Varying a minibinder against a Jiangella toxin subunit

The target is a toxin-antitoxin system toxin subunit from Jiangella: MTETLRTEGDRSVLRIERRFGHPRHQVWLAITEPARLSGWFPASVDLELRVGSEVRFDWGDGKGPSADGHVTEVDDGRILAFTWSGELLRFELRDDGDGCLMIFEHTFSDHYGAASFASGWVACLDALEEVADGVAVSHHHPSAEQHDHYVTLFGLDAGVADIDAERWLVRFERQLTRPAEVAWPLIEAAARDDGRRVVESDPPHVLEYASGATTGDGRVRWELREGTGHGARLVLTETGPAIRAGDGDAALTGWRSRLERFAAELRALPQP

The starting minibinder, our first baseline, has 74 residues: MAERIARTKSKLGWNLGFTFHFFASHLIRNYPDLDEDKIRERIRNFLKEFLDEDDEDFEFALEIFLEKYRRLKQ

The two are predicted to dock like this:
Amino acid sequence: MTETLRTEGDRSVLRIERRFGHPRHQVWLAITEPARLSGWFPASVDLELRVGSEVRFDWGDGKGPSADGHVTEVDDGRILAFTWSGELLRFELRDDGDGCLMIFEHTFSDHYGAASFASGWVACLDALEEVADGVAVSHHHPSAEQHDHYVTLFGLDAGVADIDAERWLVRFERQLTRPAEVAWPLIEAAARDDGRRVVESDPPHVLEYASGATTGDGRVRWELREGTGHGARLVLTETGPAIRAGDGDAALTGWRSRLERFAAELRALPQP
Amino acid sequence: MAERIARTKSKLGWNLGFTFHFFASHLIRNYPDLDEDKIRERIRNFLKEFLDEDDEDFEFALEIFLEKYRRLKQ
Repeated sequence: MTETLRTEGDRSVLRIERRFGHPRHQVWLAITEPARLSGWFPASVDLELRVGSEVRFDWGDGKGPSADGHVTEVDDGRILAFTWSGELLRFELRDDGDGCLMIFEHTFSDHYGAASFASGWVACLDALEEVADGVAVSHHHPSAEQHDHYVTLFGLDAGVADIDAERWLVRFERQLTRPAEVAWPLIEAAARDDGRRVVESDPPHVLEYASGATTGDGRVRWELREGTGHGARLVLTETGPAIRAGDGDAALTGWRSRLERFAAELRALPQP
Repeated sequence: MAERIARTKSKLGWNLGFTFHFFASHLIRNYPDLDEDKIRERIRNFLKEFLDEDDEDFEFALEIFLEKYRRLKQ
């Protein structure tokens, strides 16, 4: 199984290649027959195999199926694509000996959610194999370790830097595997180690402090926003004056390492 | 309070968080003007598939999801 992430314009494309030990036509039934599709997809789905037809989803919310997508591509036995909540899902099937190779793609806007989406879709595809086997679907749970593996694999632990003659800014965005309430004490501890003066505190969402032992001009800001699941979306920024060449690049390198250690420490905390 | 929030979110699990993200997006996209009382009932029915309504944390979990919906809608 191969997982990759690419960008196309302002959108991200998650690609998963998965081999199934079933003939292509059996996998095709698992992705196109509503009863089978509903056995592994995140919601119950009803669709017709015709470009432009509505795709209806039942979320178990007491309202029954609602239209929230349409079929965009059909090549019978080989390709099905449809929109889902404004995003695009595409399944392509190829013969592979006595089995089937699936190329699955999810096109979306939330780039830093990609590790979450990869973890979730792999669990769904494991369930799809059970549907194709004709057995009861197990409850598949992605692990926090798997999520953070995808963060590294997709390069989502890289930050960005904006450096000019007067100042530098580094920014990281990181989907965490634990809620803001669990992450907050670790952030407070990091602030005590780094800074001399808290500028803003709004637990468990925002902590900003002055950093640096010499000038006091630097600022570090931790934000915990809504994430793709129950884990918080961390946004970390640091700014400072451009006193020496390379200060921004050093901050970028240093924070990348610190944040990945933070994410690992957070993942390792005991469950309540 | 923080410990209960963390415990309740852990009880709800990753799959529910993944699924609710897309459910909330569906509600926001297709029912932008639905009042919160009706949104609350939609979320309640959704949550019943994953947590017993008799669970001591059910109403607390419902409020966690409603708050997540509010934040996503902003």

Every structure and effect described here is a computed prediction rather than a measurement.

Step 1. What does F23Y do in the binder's second helix?

Result: It is predicted to improve binding and becomes the baseline. Tyrosine keeps phenylalanine's packing against target W59 and D61 and adds a hydrogen bond to D61. Offering a hydroxyl to this acidic residue probably accounts for the gain.

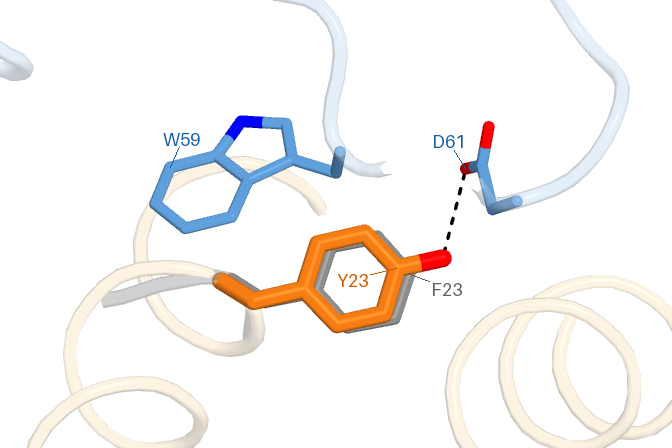
F23Y beside target W59 and D61, with the old side chain gray, the new one orange and target residues blue. Dashes in these pictures mark polar contacts in a single prediction; the text goes by what most predictions agree on, which may be fewer bonds.

Step 2. How does H21S, in the same helix, fare?

Result: Predicted binding is impaired, so H21 stays. Histidine rests against target F117 and T228, whereas serine only grazes the target's G227 to G229 loop. It seems too short to fill the space.

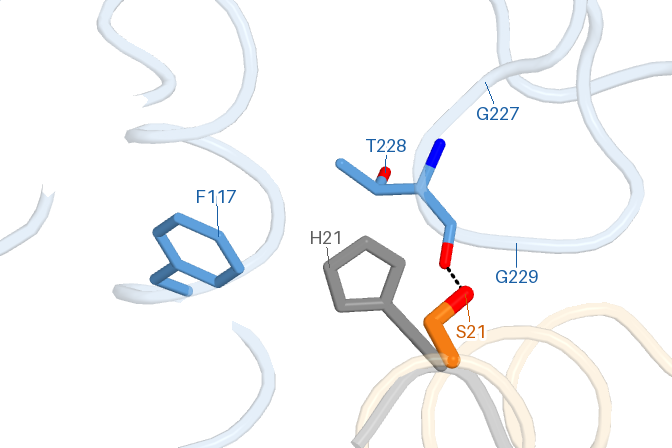
H21S with target F117, G227, T228 and G229.

Step 3. What about R29M, farther along helix 2?

Result: This is predicted to impair binding severely and is dropped. Arginine lies against target S85 and hydrogen bonds to its backbone. Methionine's side chain cannot donate that bond, which may contribute, but the variant cannot be placed reliably enough to tell.

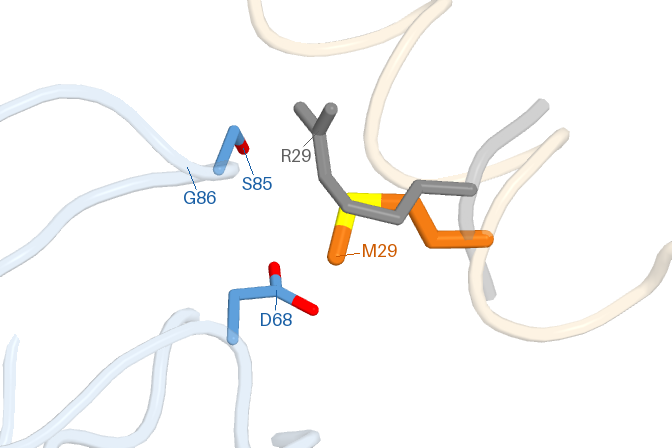
R29M with target D68, S85 and G86.

Step 4. What follows from Y23L in helix 2?

Result: Leucine is predicted to impair binding, and Y23 remains. It still touches target W59 and D61, but the hydrogen bond to D61 disappears. Losing both the hydroxyl and the flat ring likely outweighs the contacts that binder N45 and F46 gain nearby.

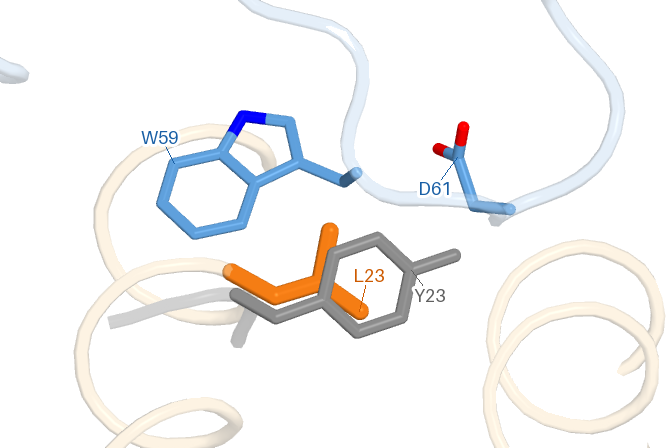
Y23L beside target W59 and D61.

Step 5. How does the charge reversal R71E play out in helix 4?

Result: Impaired binding is predicted, so the baseline stands. Arginine hydrogen bonds to target H205 and forms a salt bridge with target E226. Glutamate reaches the E226 backbone but loses both interactions, and binder K68 loses its own bridge to E226. This acidic spot appears to prefer a positive partner.

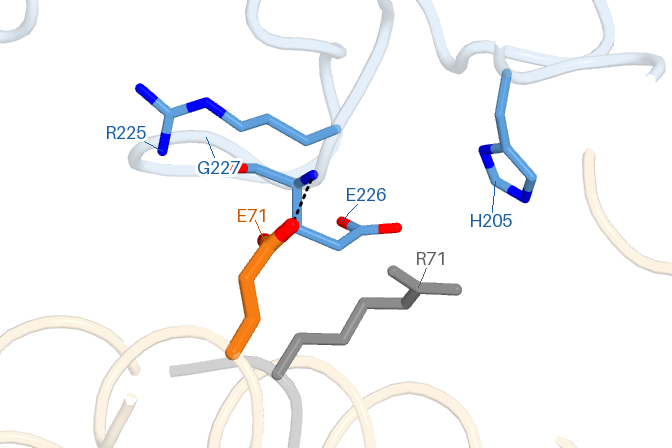
R71E with target H205, R225, E226 and G227.

Step 6. What does F20Y do in helix 2?

Result: Predicted binding is essentially unchanged, and F20 is retained. Neither ring makes lasting contact with the target, so the added hydroxyl apparently finds no partner there, unlike the one at position 23.

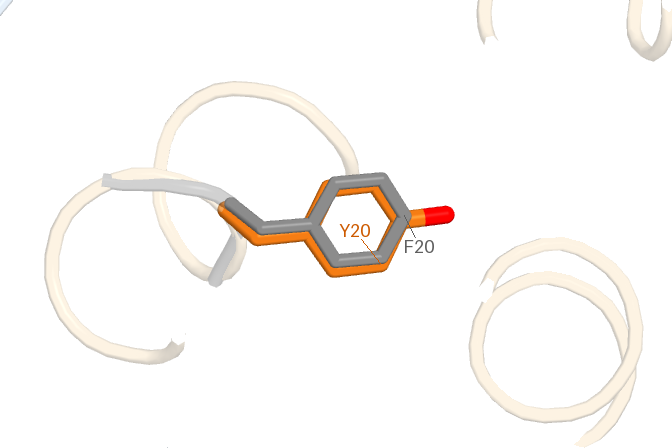
F20Y, with no target residue near enough to draw.

Step 7. What happens when R7Y and L12S in helix 1 accompany F22M in helix 2?

Result: The trio leaves predicted binding about level and is not adopted. Position 7 trades target P272 for H230, while serine gives up L12's packing on H230. Methionine keeps F22's contacts with target W59 and W84 but loses H106 and F117. The binder also shifts, and its E3 forms a salt bridge with target R178, so gains may offset losses.

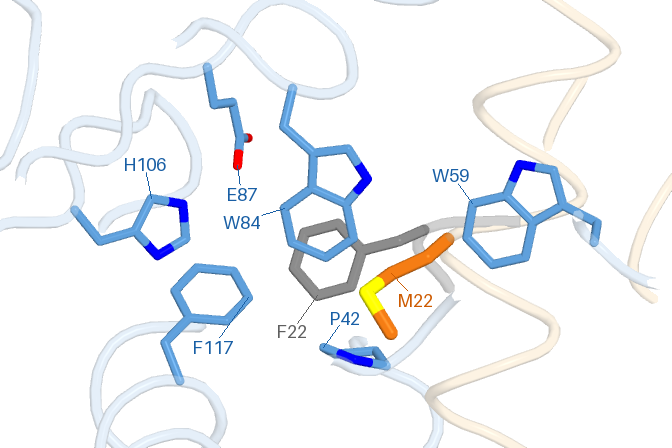
F22M among target P42, W59, W84, E87, H106 and F117.

Step 8. How does Y23M fare in helix 2?

Result: Methionine is predicted to impair binding greatly, so tyrosine stays. No dependable complex emerges. A flexible chain may be a poor substitute for the ring and hydroxyl that engage target W59 and D61, though the contacts do not explain why it costs more than leucine.

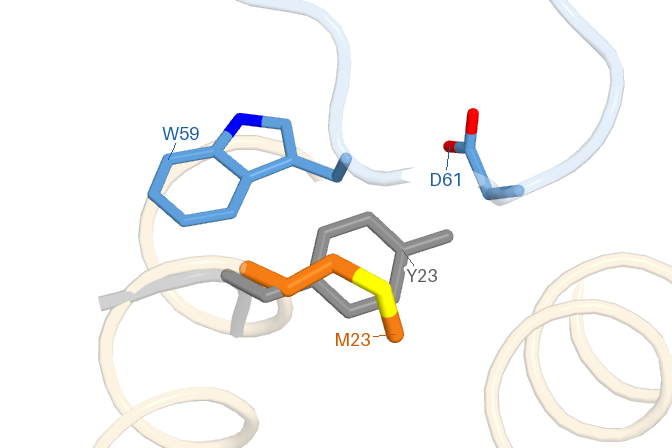
Y23M beside target W59 and D61.

Step 9. What comes of combining I5F in helix 1, Y23Q in helix 2 and Y31F in the following loop?

Result: Predicted binding is badly impaired, and all three are discarded. In the baseline, I5 touches target E181, Y23 engages target W59 and D61, and Y31 skims target S66. The variant's placement is uncertain. Earlier steps make the loss of Y23 a suspect, but its share cannot be separated.

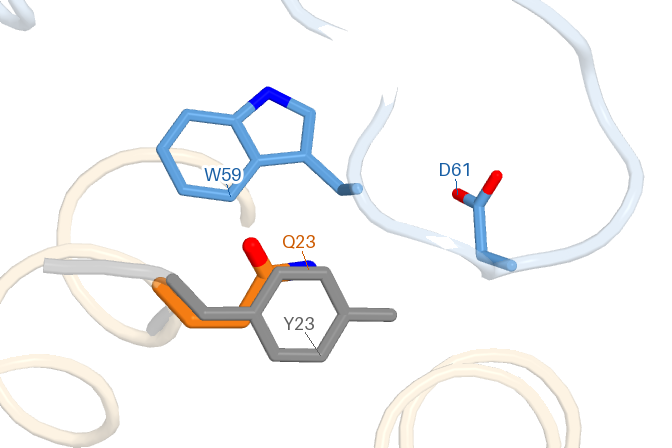
Y23Q beside target W59 and D61.

Step 10. What is the effect of G17T in helix 2?

Result: Little change in binding is predicted, and glycine stays. Threonine packs against target H230, which glycine only brushes, but binder R42 loses its salt bridge to target D61. These effects may cancel.

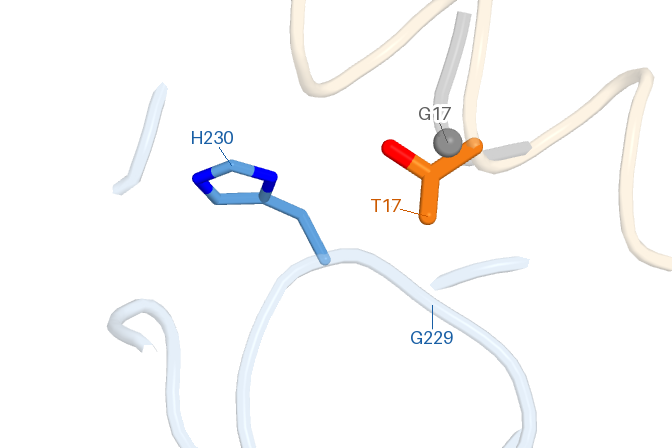
G17T near target G229 and H230.

Step 11. How about F22A and R29F in helix 2, with K68G in helix 4?

Result: Together they are predicted to impair binding sharply and are set aside. They remove the ring that meets target W59, W84, H106 and F117, the arginine bonded to target S85, and the lysine that engages target E226, G227 and G229. Any of these losses could matter, and there is no trustworthy structure to inspect.

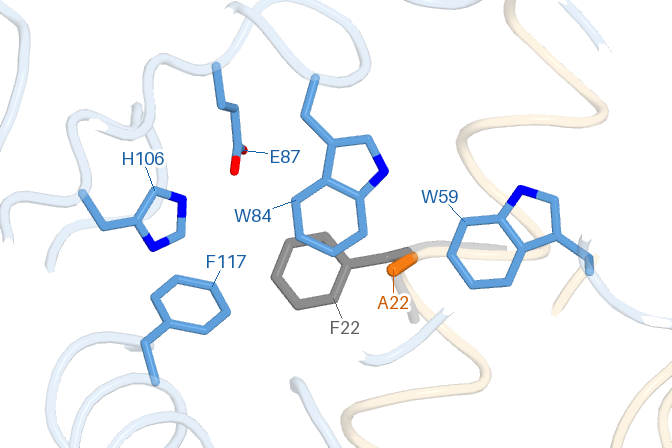
F22A, laid onto the baseline's pose, with target W59, W84, E87, H106 and F117.

Step 12. What does R42Q do in helix 3?

Result: A large impairment of binding is predicted, so R42 remains. Arginine lies along target D61 and K63 and forms a salt bridge with D61. Neutral glutamine cannot supply that charge pairing, a plausible cause, although the variant's position on the target is unresolved.

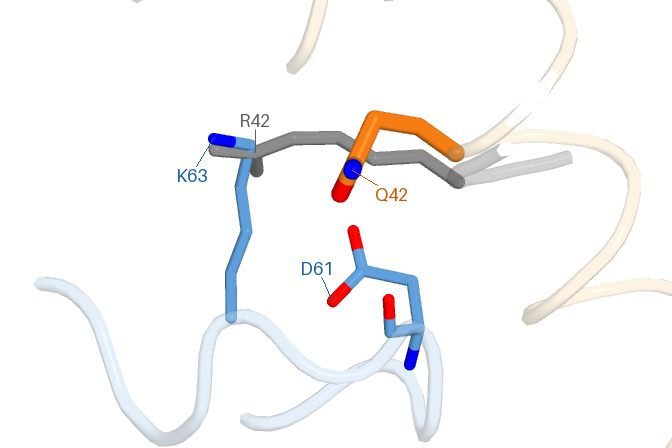
R42Q with target D61 and K63.

Step 13. What if H21Y and R29K in helix 2 join R42F in helix 3?

Result: The set is predicted to impair binding heavily and is not kept. Each new side chain preserves its predecessor's packing partners. Lysine exchanges the hydrogen bond to target S85 for a salt bridge with target D68, while phenylalanine loses the bridge to target D61. That loss echoes step 12, but no single substitution can be blamed.

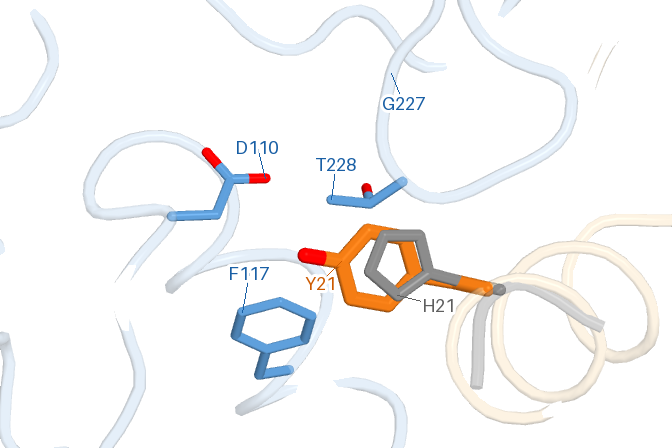
H21Y with target D110, F117, G227 and T228.

Step 14. How does H26W fare in helix 2?

Result: Tryptophan is predicted to impair binding, leaving H26 in place. Both residues pack against target W59 and D68 and hydrogen bond to D68, and tryptophan also reaches target S66. The contacts do not explain the decline.

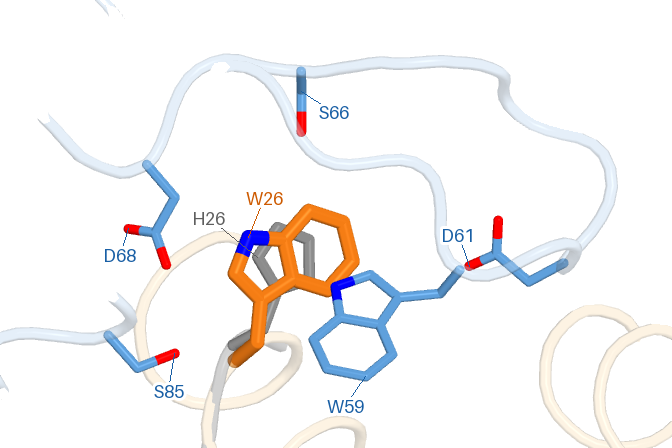
H26W with target W59, D61, S66, D68 and S85.

Step 15. What follows from F18V and R29L in helix 2, plus F65Y in helix 4?

Result: Predicted binding is impaired, and the baseline holds. Valine touches target T228 instead of F18's partners, target F117, G120 and W121. Leucine stays against target S85 without arginine's hydrogen bond. Tyrosine adds a hydrogen bond to target H230, apparently too little to compensate.

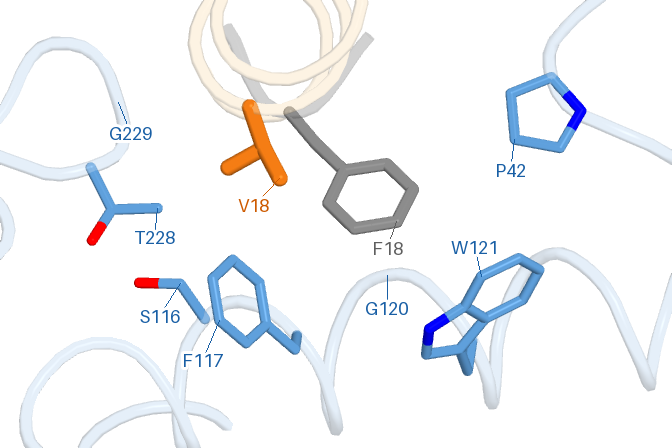
F18V among target residues including F117, G120, W121 and T228.

Step 16. What happens with S10Y in helix 1, alongside K38E and E49Q in helix 3?

Result: The combination is predicted to improve binding, and all three enter the baseline. E49 hardly reaches target G60, whereas glutamine packs there and hydrogen bonds to the backbone of target W59 and G60. E38 comes just within reach of target K63, where K38 has no stable contact. Y10 loses serine's faint touch on target Q271 and P272. Glutamine's ability to donate hydrogen bonds may help, as may an acid near K63, but neither is tested alone.

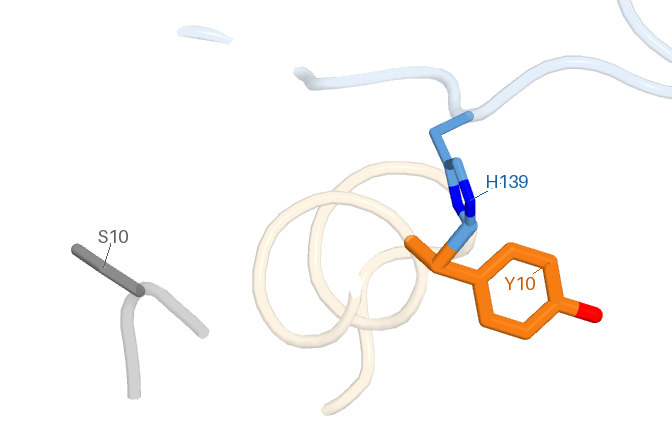
S10Y near target H139, with the old binder laid onto the new pose.

Step 17. What does L16A do in helix 2?

Result: Alanine is predicted to improve binding greatly and joins the baseline. Both side chains only brush target H230, so their direct contacts do not explain the gain. Elsewhere, binder K9 gains a backbone hydrogen bond to target H230, and binder W14 and T19 meet target H141 and W59 respectively, although binder Q49 loses a hydrogen bond and K68 its salt bridge. The smaller residue may let the helices settle differently.

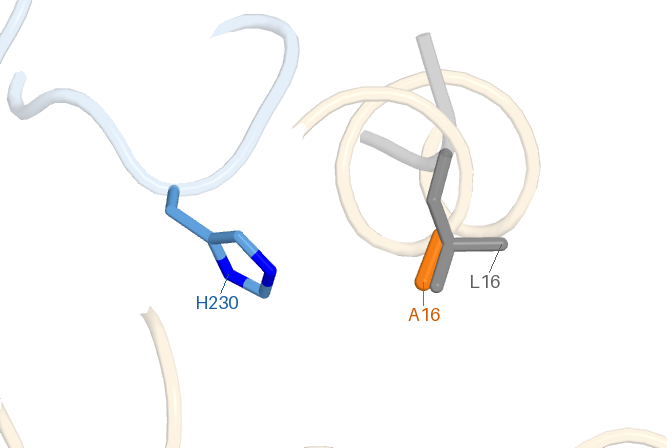
L16A near target H230.

The best design overall carries S10Y, L16A, F23Y, K38E and E49Q, and is predicted to bind far better than the start, with a confidently modelled interface: MAERIARTKYKLGWNAGFTFHFYASHLIRNYPDLDEDEIRERIRNFLKQFLDEDDEDFEFALEIFLEKYRRLKQ

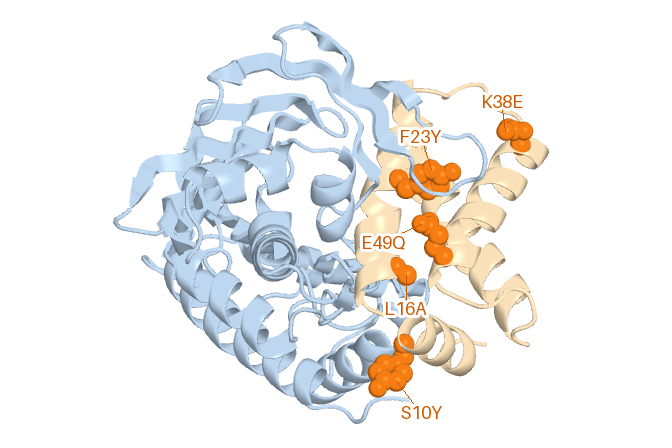
The final complex, with the target pale blue, the binder pale orange and side chains that differ from the start as orange spheres.

The predictions favor a binder whose second helix presents aromatic side chains to the target: F18 against S116, F117 and G120, F22 against W59, W84 and F117, and Y23 against W59, with a hydrogen bond to D61. Of these, Y23 has the clearest support, since F18 and F22 change only in combinations, one of which tolerates methionine at 22. Histidine is preferred over serine at binder position 21 and over tryptophan at 26.

Around this core, the predictions favor arginines facing the target's acids: binder R29 at D68 and neighboring S85, R42 at D61, and R71 at E226. They also favor a small alanine at binder position 16 and, as a group, Y10, E38 and Q49. In the final model, Y10 rests on target Q271 and P272, E38 pairs with target K63, and Q49 bonds to the backbone of target W59. The changes to avoid are neutralizing or reversing those arginines, replacing Y23 with a nonaromatic residue, and adding bulk merely to touch more of the target.